# Stepwise edits to a nanobody against a Brevundimonas BLUF domain-containing protein

Target, a BLUF domain-containing protein from Brevundimonas sp.: MLERLVYVSTAARRQDLAGQAAAIAEEARTRNLEKGIGGALVAHDGHFVQALEGERPGLDQLLKRLEDDPRHYDLVLVDRWRVEERLFAGWAMAGVAMDAATRAGLDALIADRTLDPRPLVETLRGRAVPMSGTATYSAAAE

Starting nanobody, numbered sequentially along the chain: QVQLVESGGGLVQVGGSLRLSCVVSGSTLRNASMGWYRQAPGKRREMVADIKFDGSTNYAGSVKGRFTISRDNAKKTSYLQMNNVKPEDTGVYYCRLLKLYEYWGQGTQVTVSS

The predicted pose of the binder on its target:
Amino acid sequence: MLERLVYVSTAARRQDLAGQAAAIAEEARTRNLEKGIGGALVAHDGHFVQALEGERPGLDQLLKRLEDDPRHYDLVLVDRWRVEERLFAGWAMAGVAMDAATRAGLDALIADRTLDPRPLVETLRGRAVPMSGTATYSAAAE
Amino acid sequence: QVQLVESGGGLVQVGGSLRLSCVVSGSTLRNASMGWYRQAPGKRREMVADIKFDGSTNYAGSVKGRFTISRDNAKKTSYLQMNNVKPEDTGVYYCRLLKLYEYWGQGTQVTVSS
């Protein structure tokens, strides 16, 4: 059964969020490929926001690992739902090219974790880019 | 499955003290902040204090210097020590845990009488 989820967490260290996200993504890439997991990761305003998709057992195992990862805390699962098709096919872990609409969606979800994350997930997919160790996630002033 | 149960509320005189407790079952406190919020009749729920996984704290200005939040991870418990209480501290006090979901307790009533 194919599922998609979104979580928000708070970065344990505020310095170099882009570099932290890149390191997390690099560690995750091989494991995600082996488990059939795809998604996008963005760091914004002291938080990590991640969309993930894959088979339920693999996602459950990944969530348990994420709960105990010391690089973040206060991980909150915004929503998790069944899907018919992958949105992030070919992306073991995409970065996001930030723009004003993406920032607004992230600000809203970070401020209210009860919002429907699906519009934001579509935006993240439309802004998906390869992630690199030193590149920023956004073309905007961050 | 995760439950938060507040206790220790009640009637307290102005200038008095009260200690609230929040016991968590069904989860650990690892990588999670705990917080205390309150709601007076007709008002929005407001943050009172929070304590992060590393023990650092944050307080609303209206309670700073009077209230102290603490946590005991082994007992899965957060405490709110309320000193020098004022009439405006009256309300229902809620415990909050952020872990996978945002969990809330049912609340405990604190009433400050003169």
């Amino acid at each position: 059964m194919l599922e998609r989820l979104v979580y928000v967490s708070t970065a344990a260290r505020r310095q170099d969020l882009a570099g932290q996200a890149a390191a997390i993504a690099e560690e995750a890439r091989t494991r995600n490929l082996e488990k059939g997991i795809g998604g996008a990761l963005v760091a914004h305003d002291g938080h990590f926001v991640q969309a993930l998709e894959g088979e339920r057992p693999g996602l459950d195992q990944l969530l348990k690992r994420l709960e105990d990862d010391p690089r973040h805390y206060d991980l909150v699962l915004v929503d998790r739902w069944r899907v018919e098709e992958r949105l992030f096919a070919g992306w073991a872990m995409a970065g996001v090219a930030m723009d004003a609409a993406t920032r607004a969606g992230l600000d809203a979800l970070i401020a209210d974790r009860t919002l429907d994350p699906r519009p934001l997930v579509e935006t993240l997919r439309g802004r998906a880019v390869p992630m690199s160790g030193t590149a920023t996630y956004s073309a905007a002033a961050e | 499955q995760v439950q938060l149960v507040e206790s220790g509320g009640g009637l307290v005189q102005v200038g008095g003290s009260l200690r609230l407790s929040c016991v968590v079952s069904g989860s650990t406190l690892r990588n999670a902040s705990m917080g205390w919020y309150r709601q007076a009749p007709g008002k929005r729920r407001e943050m009172v204090a929070d304590i992060k996984f590393d023990g650092s704290t944050n307080y609303a200005g209206s309670v700073k210097g009077r209230f102290t939040i603490s946590r005991d991870n082994a007992k899965k418990t957060s405490y709110l020590q309320m000193n020098n209480v004022k009439p405006e501290d009256t309300g229902v006090y809620y415990c909050r845990l952020l872990k996978l979901y945002e969990y809330w307790g049912q609340g405990t009533q604190v009433t400050v009488s003169s």

All structures and outcomes here are computational predictions, not experimental measurements.

## Step 1: Y101G

The starting nanobody is the first template. Its Tyr101, in CDR3, rests against Leu77 on a target strand. Y101G is predicted to render the binder less potent at binding the target, and the template stays.

The variant cannot be placed on the target with confidence. Glycine removes the ring and loosens the backbone, and either change could unsettle CDR3.

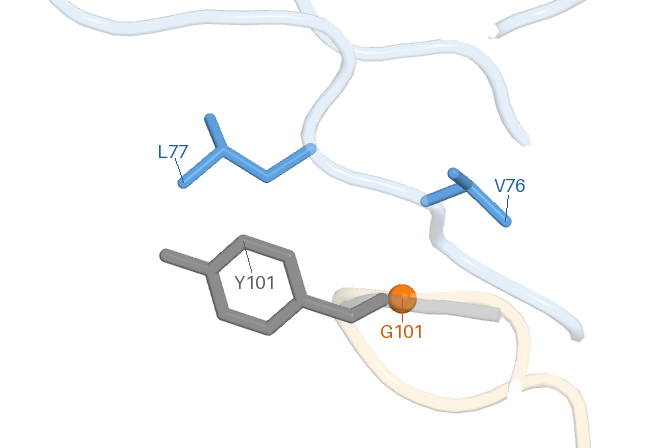
Y101G near target Val76 and Leu77, with the old side chain in gray, the new one in orange and target residues in blue. Here and below, any dashes link polar atoms that lie close in one sampled model; the discussion ignores those that don't recur across predictions.

## Step 2: E102V

Binder Glu102, also in CDR3, has no stable contact with the target. As a variant of the template, E102V is a stronger predicted binder, and it becomes the new template.

Val102 meets target Val76. Exchanging a charged side chain for a compact hydrophobic one probably helps cover this nonpolar spot on the strand.

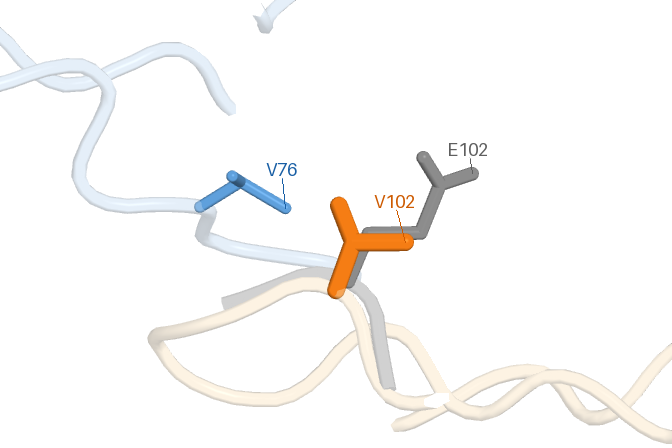
E102V with target Val76.

## Step 3: Y101R

This edit puts arginine in place of binder Tyr101, which leans on target Leu77. The variant's predicted binding is weaker than that of the template, so it is set aside.

Arg101 finds no lasting partner, and binder Leu100 also loses its packing against target Leu77. Together with Y101G, this suggests that the ring supplies a broad surface that neither glycine nor a flexible, charged chain can replace.

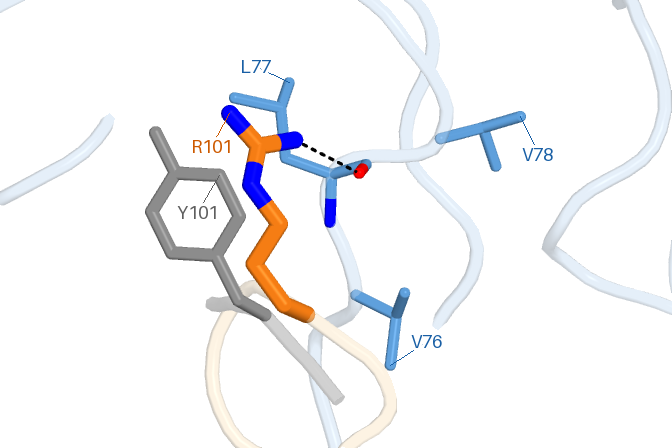
Y101R with target Val76, Leu77 and Val78.

## Step 4: F53R

Binder Phe53, in CDR2, lies against Tyr73 in a target loop. F53R is predicted to render the binder neither more nor less potent, and phenylalanine stays.

Arg53 instead touches target Pro70 and hydrogen-bonds to its backbone. Binder Arg30 gains a salt bridge with target Asp68, while binder Asn31 loses its packing against Asp68 and its hydrogen bond to the target His72 backbone. The gains and losses appear to cancel.

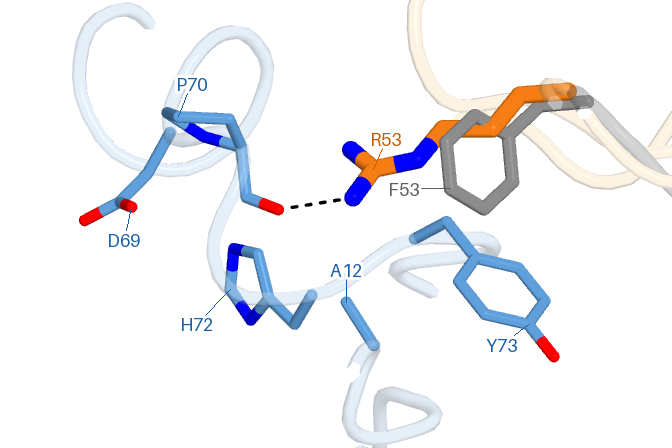
F53R with target Pro70, His72 and Tyr73.

## Step 5: L100Y

Binder Leu100, in CDR3, touches target Glu67 and Leu77, and its backbone hydrogen-bonds to those of target Leu75 and Leu77. As a variant of the template, L100Y is a far weaker predicted binder and is dropped.

No reliable complex emerges. Tyrosine may be too bulky for a position whose backbone is held so close to the target.

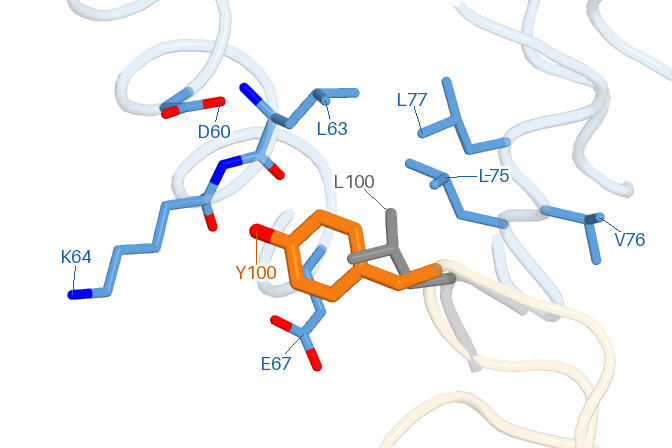
L100Y with target Leu63, Glu67, Leu75 and Leu77.

## Step 6: R30N

Binder Arg30, in CDR1, only grazes Asp68 on a target helix in this template. With R30N, predicted binding is far weaker than that of the template, and arginine is retained.

The variant has no well-defined placement. So faint a contact hardly explains the loss, but Arg30 forms a salt bridge with target Asp68 in several other models, and asparagine lacks the charge and reach for it.

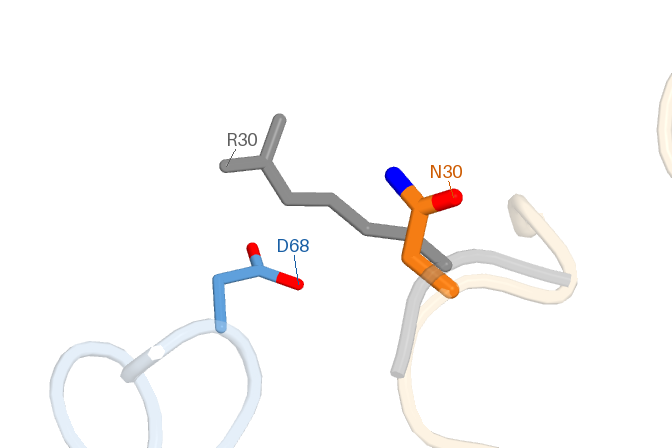
R30N with target Asp68.

## Step 7: V102L

Binder Val102 sits against target Val76. V102L is predicted to render the binder less potent, so valine stays.

Leu102 does not hold that contact, and a salt bridge gained between binder Arg30 and target Asp68 does not compensate. Hydrophobicity alone seems insufficient: the shorter, β-branched valine probably fits better.

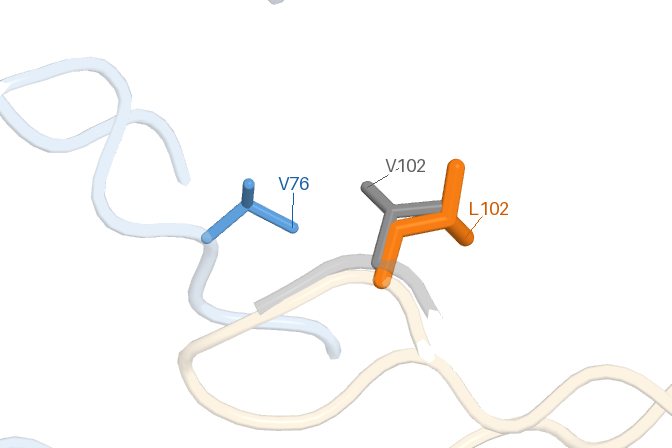
V102L with target Val76.

## Step 8: L100F

Here phenylalanine replaces binder Leu100, which contacts target Glu67 and Leu77 and pairs with the target backbone. As a variant of the template, L100F is a weaker predicted binder and is not kept.

Phe100 preserves the backbone pairing and touches target Leu63, Glu67 and Leu75, but no longer packs against Leu77. Binder Arg30 gains its salt bridge, while binder Asn31 loses its packing against target Asp68 and its hydrogen bonds to the Asp69 and His72 backbones. Like tyrosine, this ring may crowd the site.

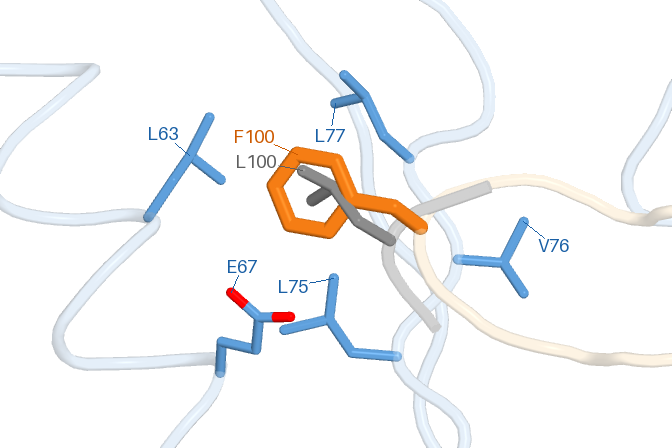
L100F with target Leu63, Glu67, Leu75 and Leu77.

## Step 9: F53P

Proline replaces binder Phe53, the CDR2 residue resting on target Tyr73. This variant's predicted binding is far stronger than that of the template, and it becomes the new template.

Pro53 also lies against target Tyr73, while binder Asn31 loses its packing against target Asp68 and its hydrogen bond to the His72 backbone. The contacts therefore do not explain the gain. Proline may fix CDR2 in a suitable shape while presenting its compact ring to the tyrosine face.

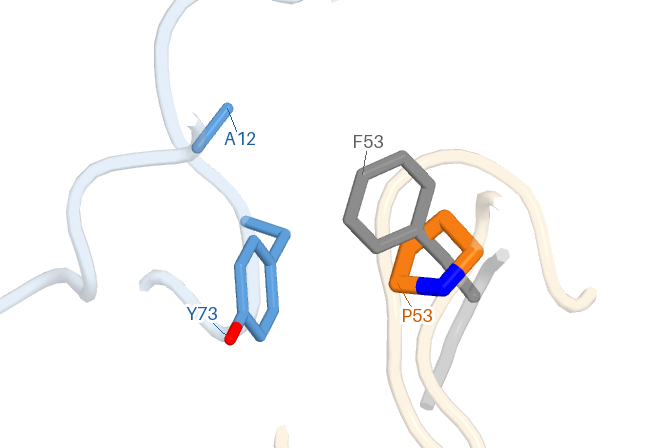
F53P with target Ala12 and Tyr73.

## Step 10: L100F

L100F returns on the Pro53 template, where binder Leu100 touches target Glu67 and still pairs with the Leu75 and Leu77 backbones. The edit is predicted to render the binder less potent, and leucine stays.

Phe100 keeps these interactions and adds contacts with target Leu63 and Leu75. Nothing is lost elsewhere, so the Asn31 changes of step 8 are unlikely to be the whole explanation. The ring itself probably fits poorly, despite touching more of the target.

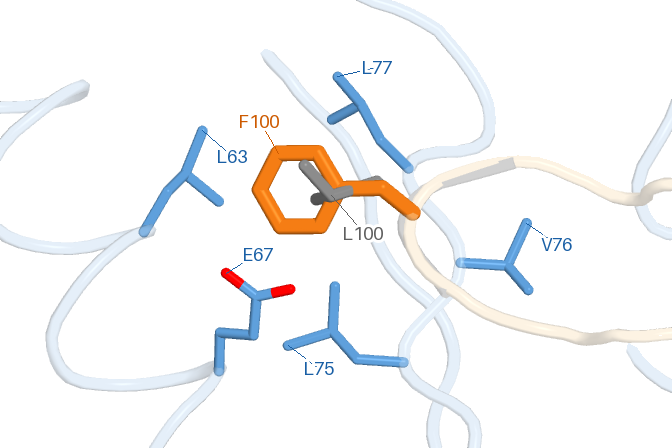
L100F on the Pro53 template, with target Leu63, Glu67, Leu75 and Leu77.

## Step 11: S33M

Binder Ser33, in CDR1, hydrogen-bonds to target Asp74 through both its backbone and its side chain. As a variant of the template, S33M is a far weaker predicted binder and is discarded.

The model settles on no convincing complex. Methionine lacks the hydroxyl and brings a long, nonpolar chain up to a carboxylate, which probably disrupts a close polar fit.

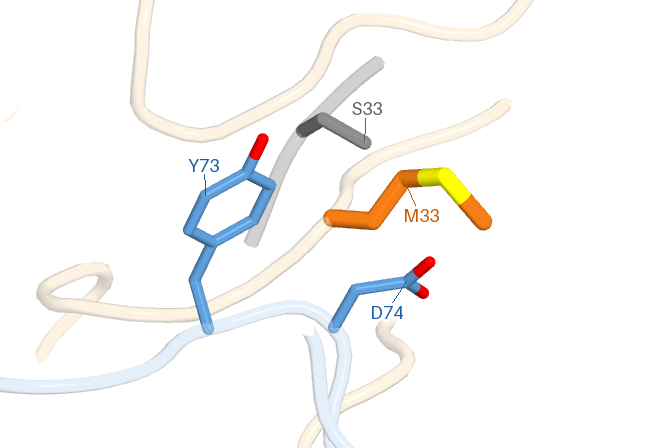
S33M with target Tyr73 and Asp74.

## Step 12: L98F

Binder Leu98, in CDR3, lies across target Asp74 and Val76. With L98F, predicted binding is on par with that of the template, which is left unchanged.

Phe98 keeps both contacts and also reaches target Arg113. The position seems to have room for a ring, but the added surface brings no evident benefit.

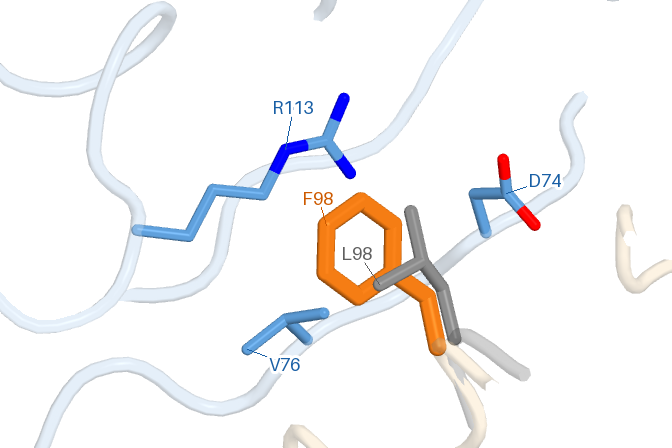
L98F with target Asp74, Val76 and Arg113.

## Step 13: L98K

Lysine now replaces the same binder Leu98, next to target Asp74 and Val76. L98K is predicted to render the binder more potent, and it is carried forward as the template.

Lys98 keeps both contacts, although its charge lies near the like charge of target Arg113. Its aliphatic stem may stand in for leucine while its amine complements the acidic Asp74. No salt bridge is seen, so this explanation is tentative.

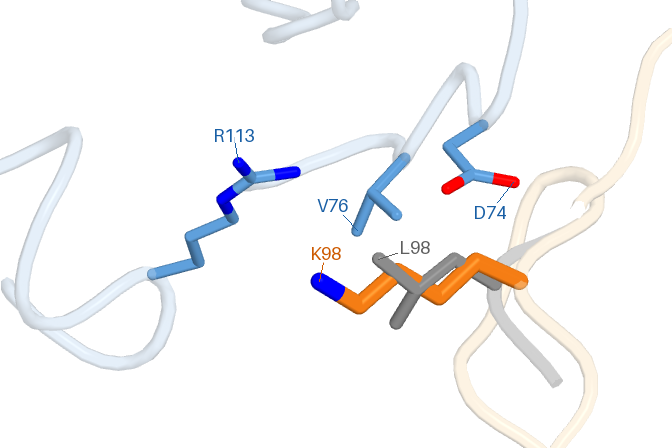
L98K with target Asp74, Val76 and Arg113.

## Step 14: P53G

Binder Pro53 sits against target Tyr73. As a variant of the template, P53G is a far weaker predicted binder, and proline is kept.

The variant's position on the target is uncertain. Glycine removes both the contact surface and the backbone restraint, so either could account for the loss.

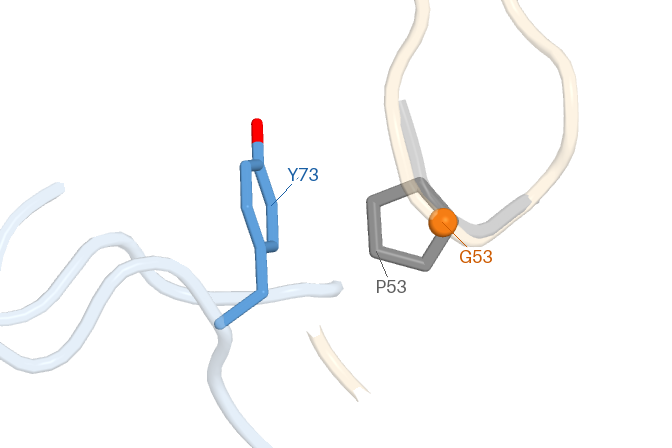
P53G laid onto the template's pose, with target Tyr73.

## Step 15: P53M

Methionine takes the place of binder Pro53 beside target Tyr73. Predicted binding of this variant is far weaker than that of the template, which stands.

Again no dependable complex forms. Methionine offers ample nonpolar surface, so its result suggests that proline contributes shape or rigidity beyond simple hydrophobicity.

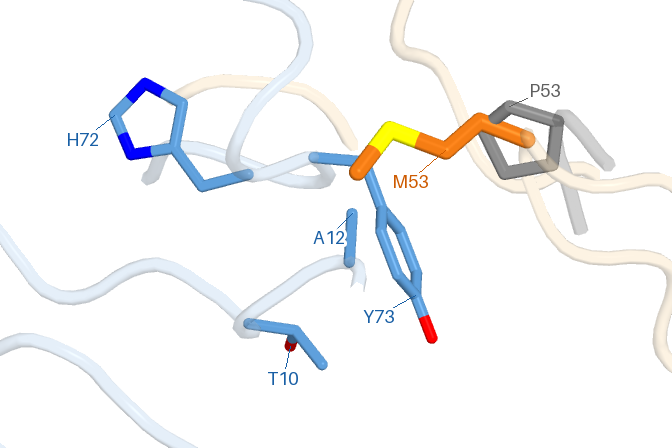
P53M laid onto the template's pose, with target Thr10, Ala12, His72 and Tyr73.

## Step 16: R96W

Binder Arg96, at the base of CDR3, only brushes target Asp74. R96W is predicted to render the binder far less potent and is not adopted.

Trp96 makes no persistent target contact, and binder Ser33 loses its packing against target Tyr73. The edit removes a positive charge near the aspartate, and the bulky indole may also disturb the neighboring CDR1.

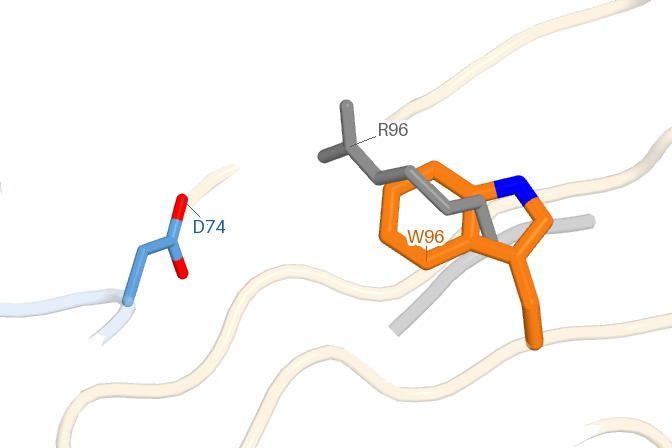
R96W with target Asp74.

## Step 17: P53T

This edit exchanges binder Pro53, in contact with target Tyr73, for threonine. As a variant of the template, P53T is a far weaker predicted binder, so the template is unchanged.

No trustworthy placement results. Threonine is close to proline in size but does not lock the backbone, which supports the idea that the closed ring matters.

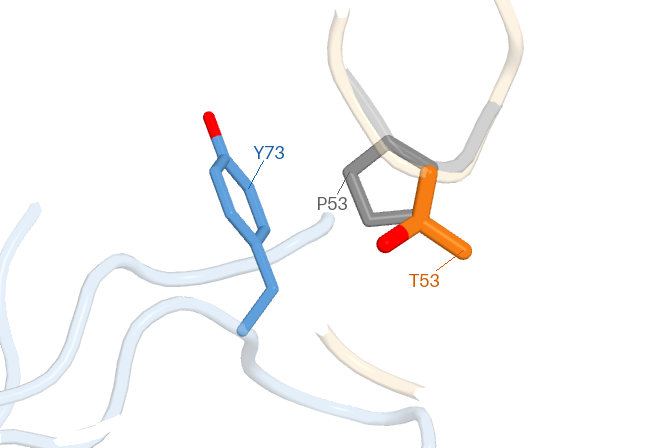
P53T laid onto the template's pose, with target Tyr73.

## Step 18: K99V

Binder Lys99, in CDR3, makes only glancing contact with target Glu67 and Leu75. With K99V, predicted binding is far weaker than that of the template, and lysine stays.

Val99 touches the same residues just as lightly, but binder Tyr101 loses its contact with target Leu77. The β-branched residue may shift CDR3, and losing a positive charge near target Glu67 may add to the cost.

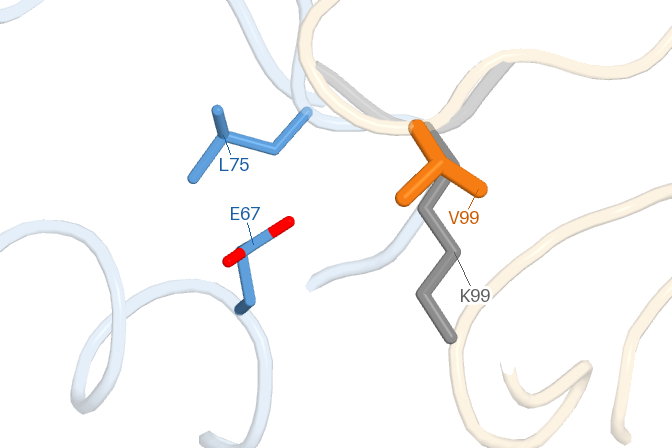
K99V with target Glu67 and Leu75.

## The resulting design

The best design overall carries E102V, F53P and L98K. It has a confidently modelled interface and is predicted to bind far more strongly than the starting nanobody.

Final sequence: QVQLVESGGGLVQVGGSLRLSCVVSGSTLRNASMGWYRQAPGKRREMVADIKPDGSTNYAGSVKGRFTISRDNAKKTSYLQMNNVKPEDTGVYYCRLKKLYVYWGQGTQVTVSS

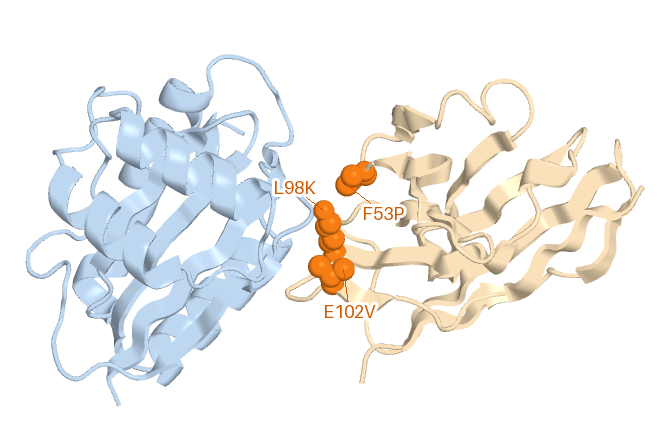
The final complex, with the target in pale blue, the binder in pale orange and the side chains that differ from the start as orange spheres.

## What the predictions favor against this target

Along the target's Leu75 to Leu77 stretch, the predictions favor backbone pairing from binder position 100, with leucine there in preference to an aromatic residue. Binder Tyr101 covers target Leu77, and the compact Val102 covers target Val76.

At the loop bearing target Tyr73 and Asp74, they favor the small hydrogen-bonding Ser33 and the rigid Pro53 on the binder. Binder Asn31 hydrogen-bonds to the target backbone and binder Lys52 lies against Tyr73, although neither is tested by an edit.

Near the acidic target residues Glu67, Asp68 and Asp74, the models favor positive side chains: binder Arg30, Arg96, Lys98 and Lys99. Even where these seem to touch lightly, replacing them can be costly.

The changes to avoid are rings at binder position 100, bulky nonpolar residues at 33 or 96, removal of the ring at 101, a longer chain at 102 and replacement of proline at 53. Additional contacts alone do not reliably improve predicted binding.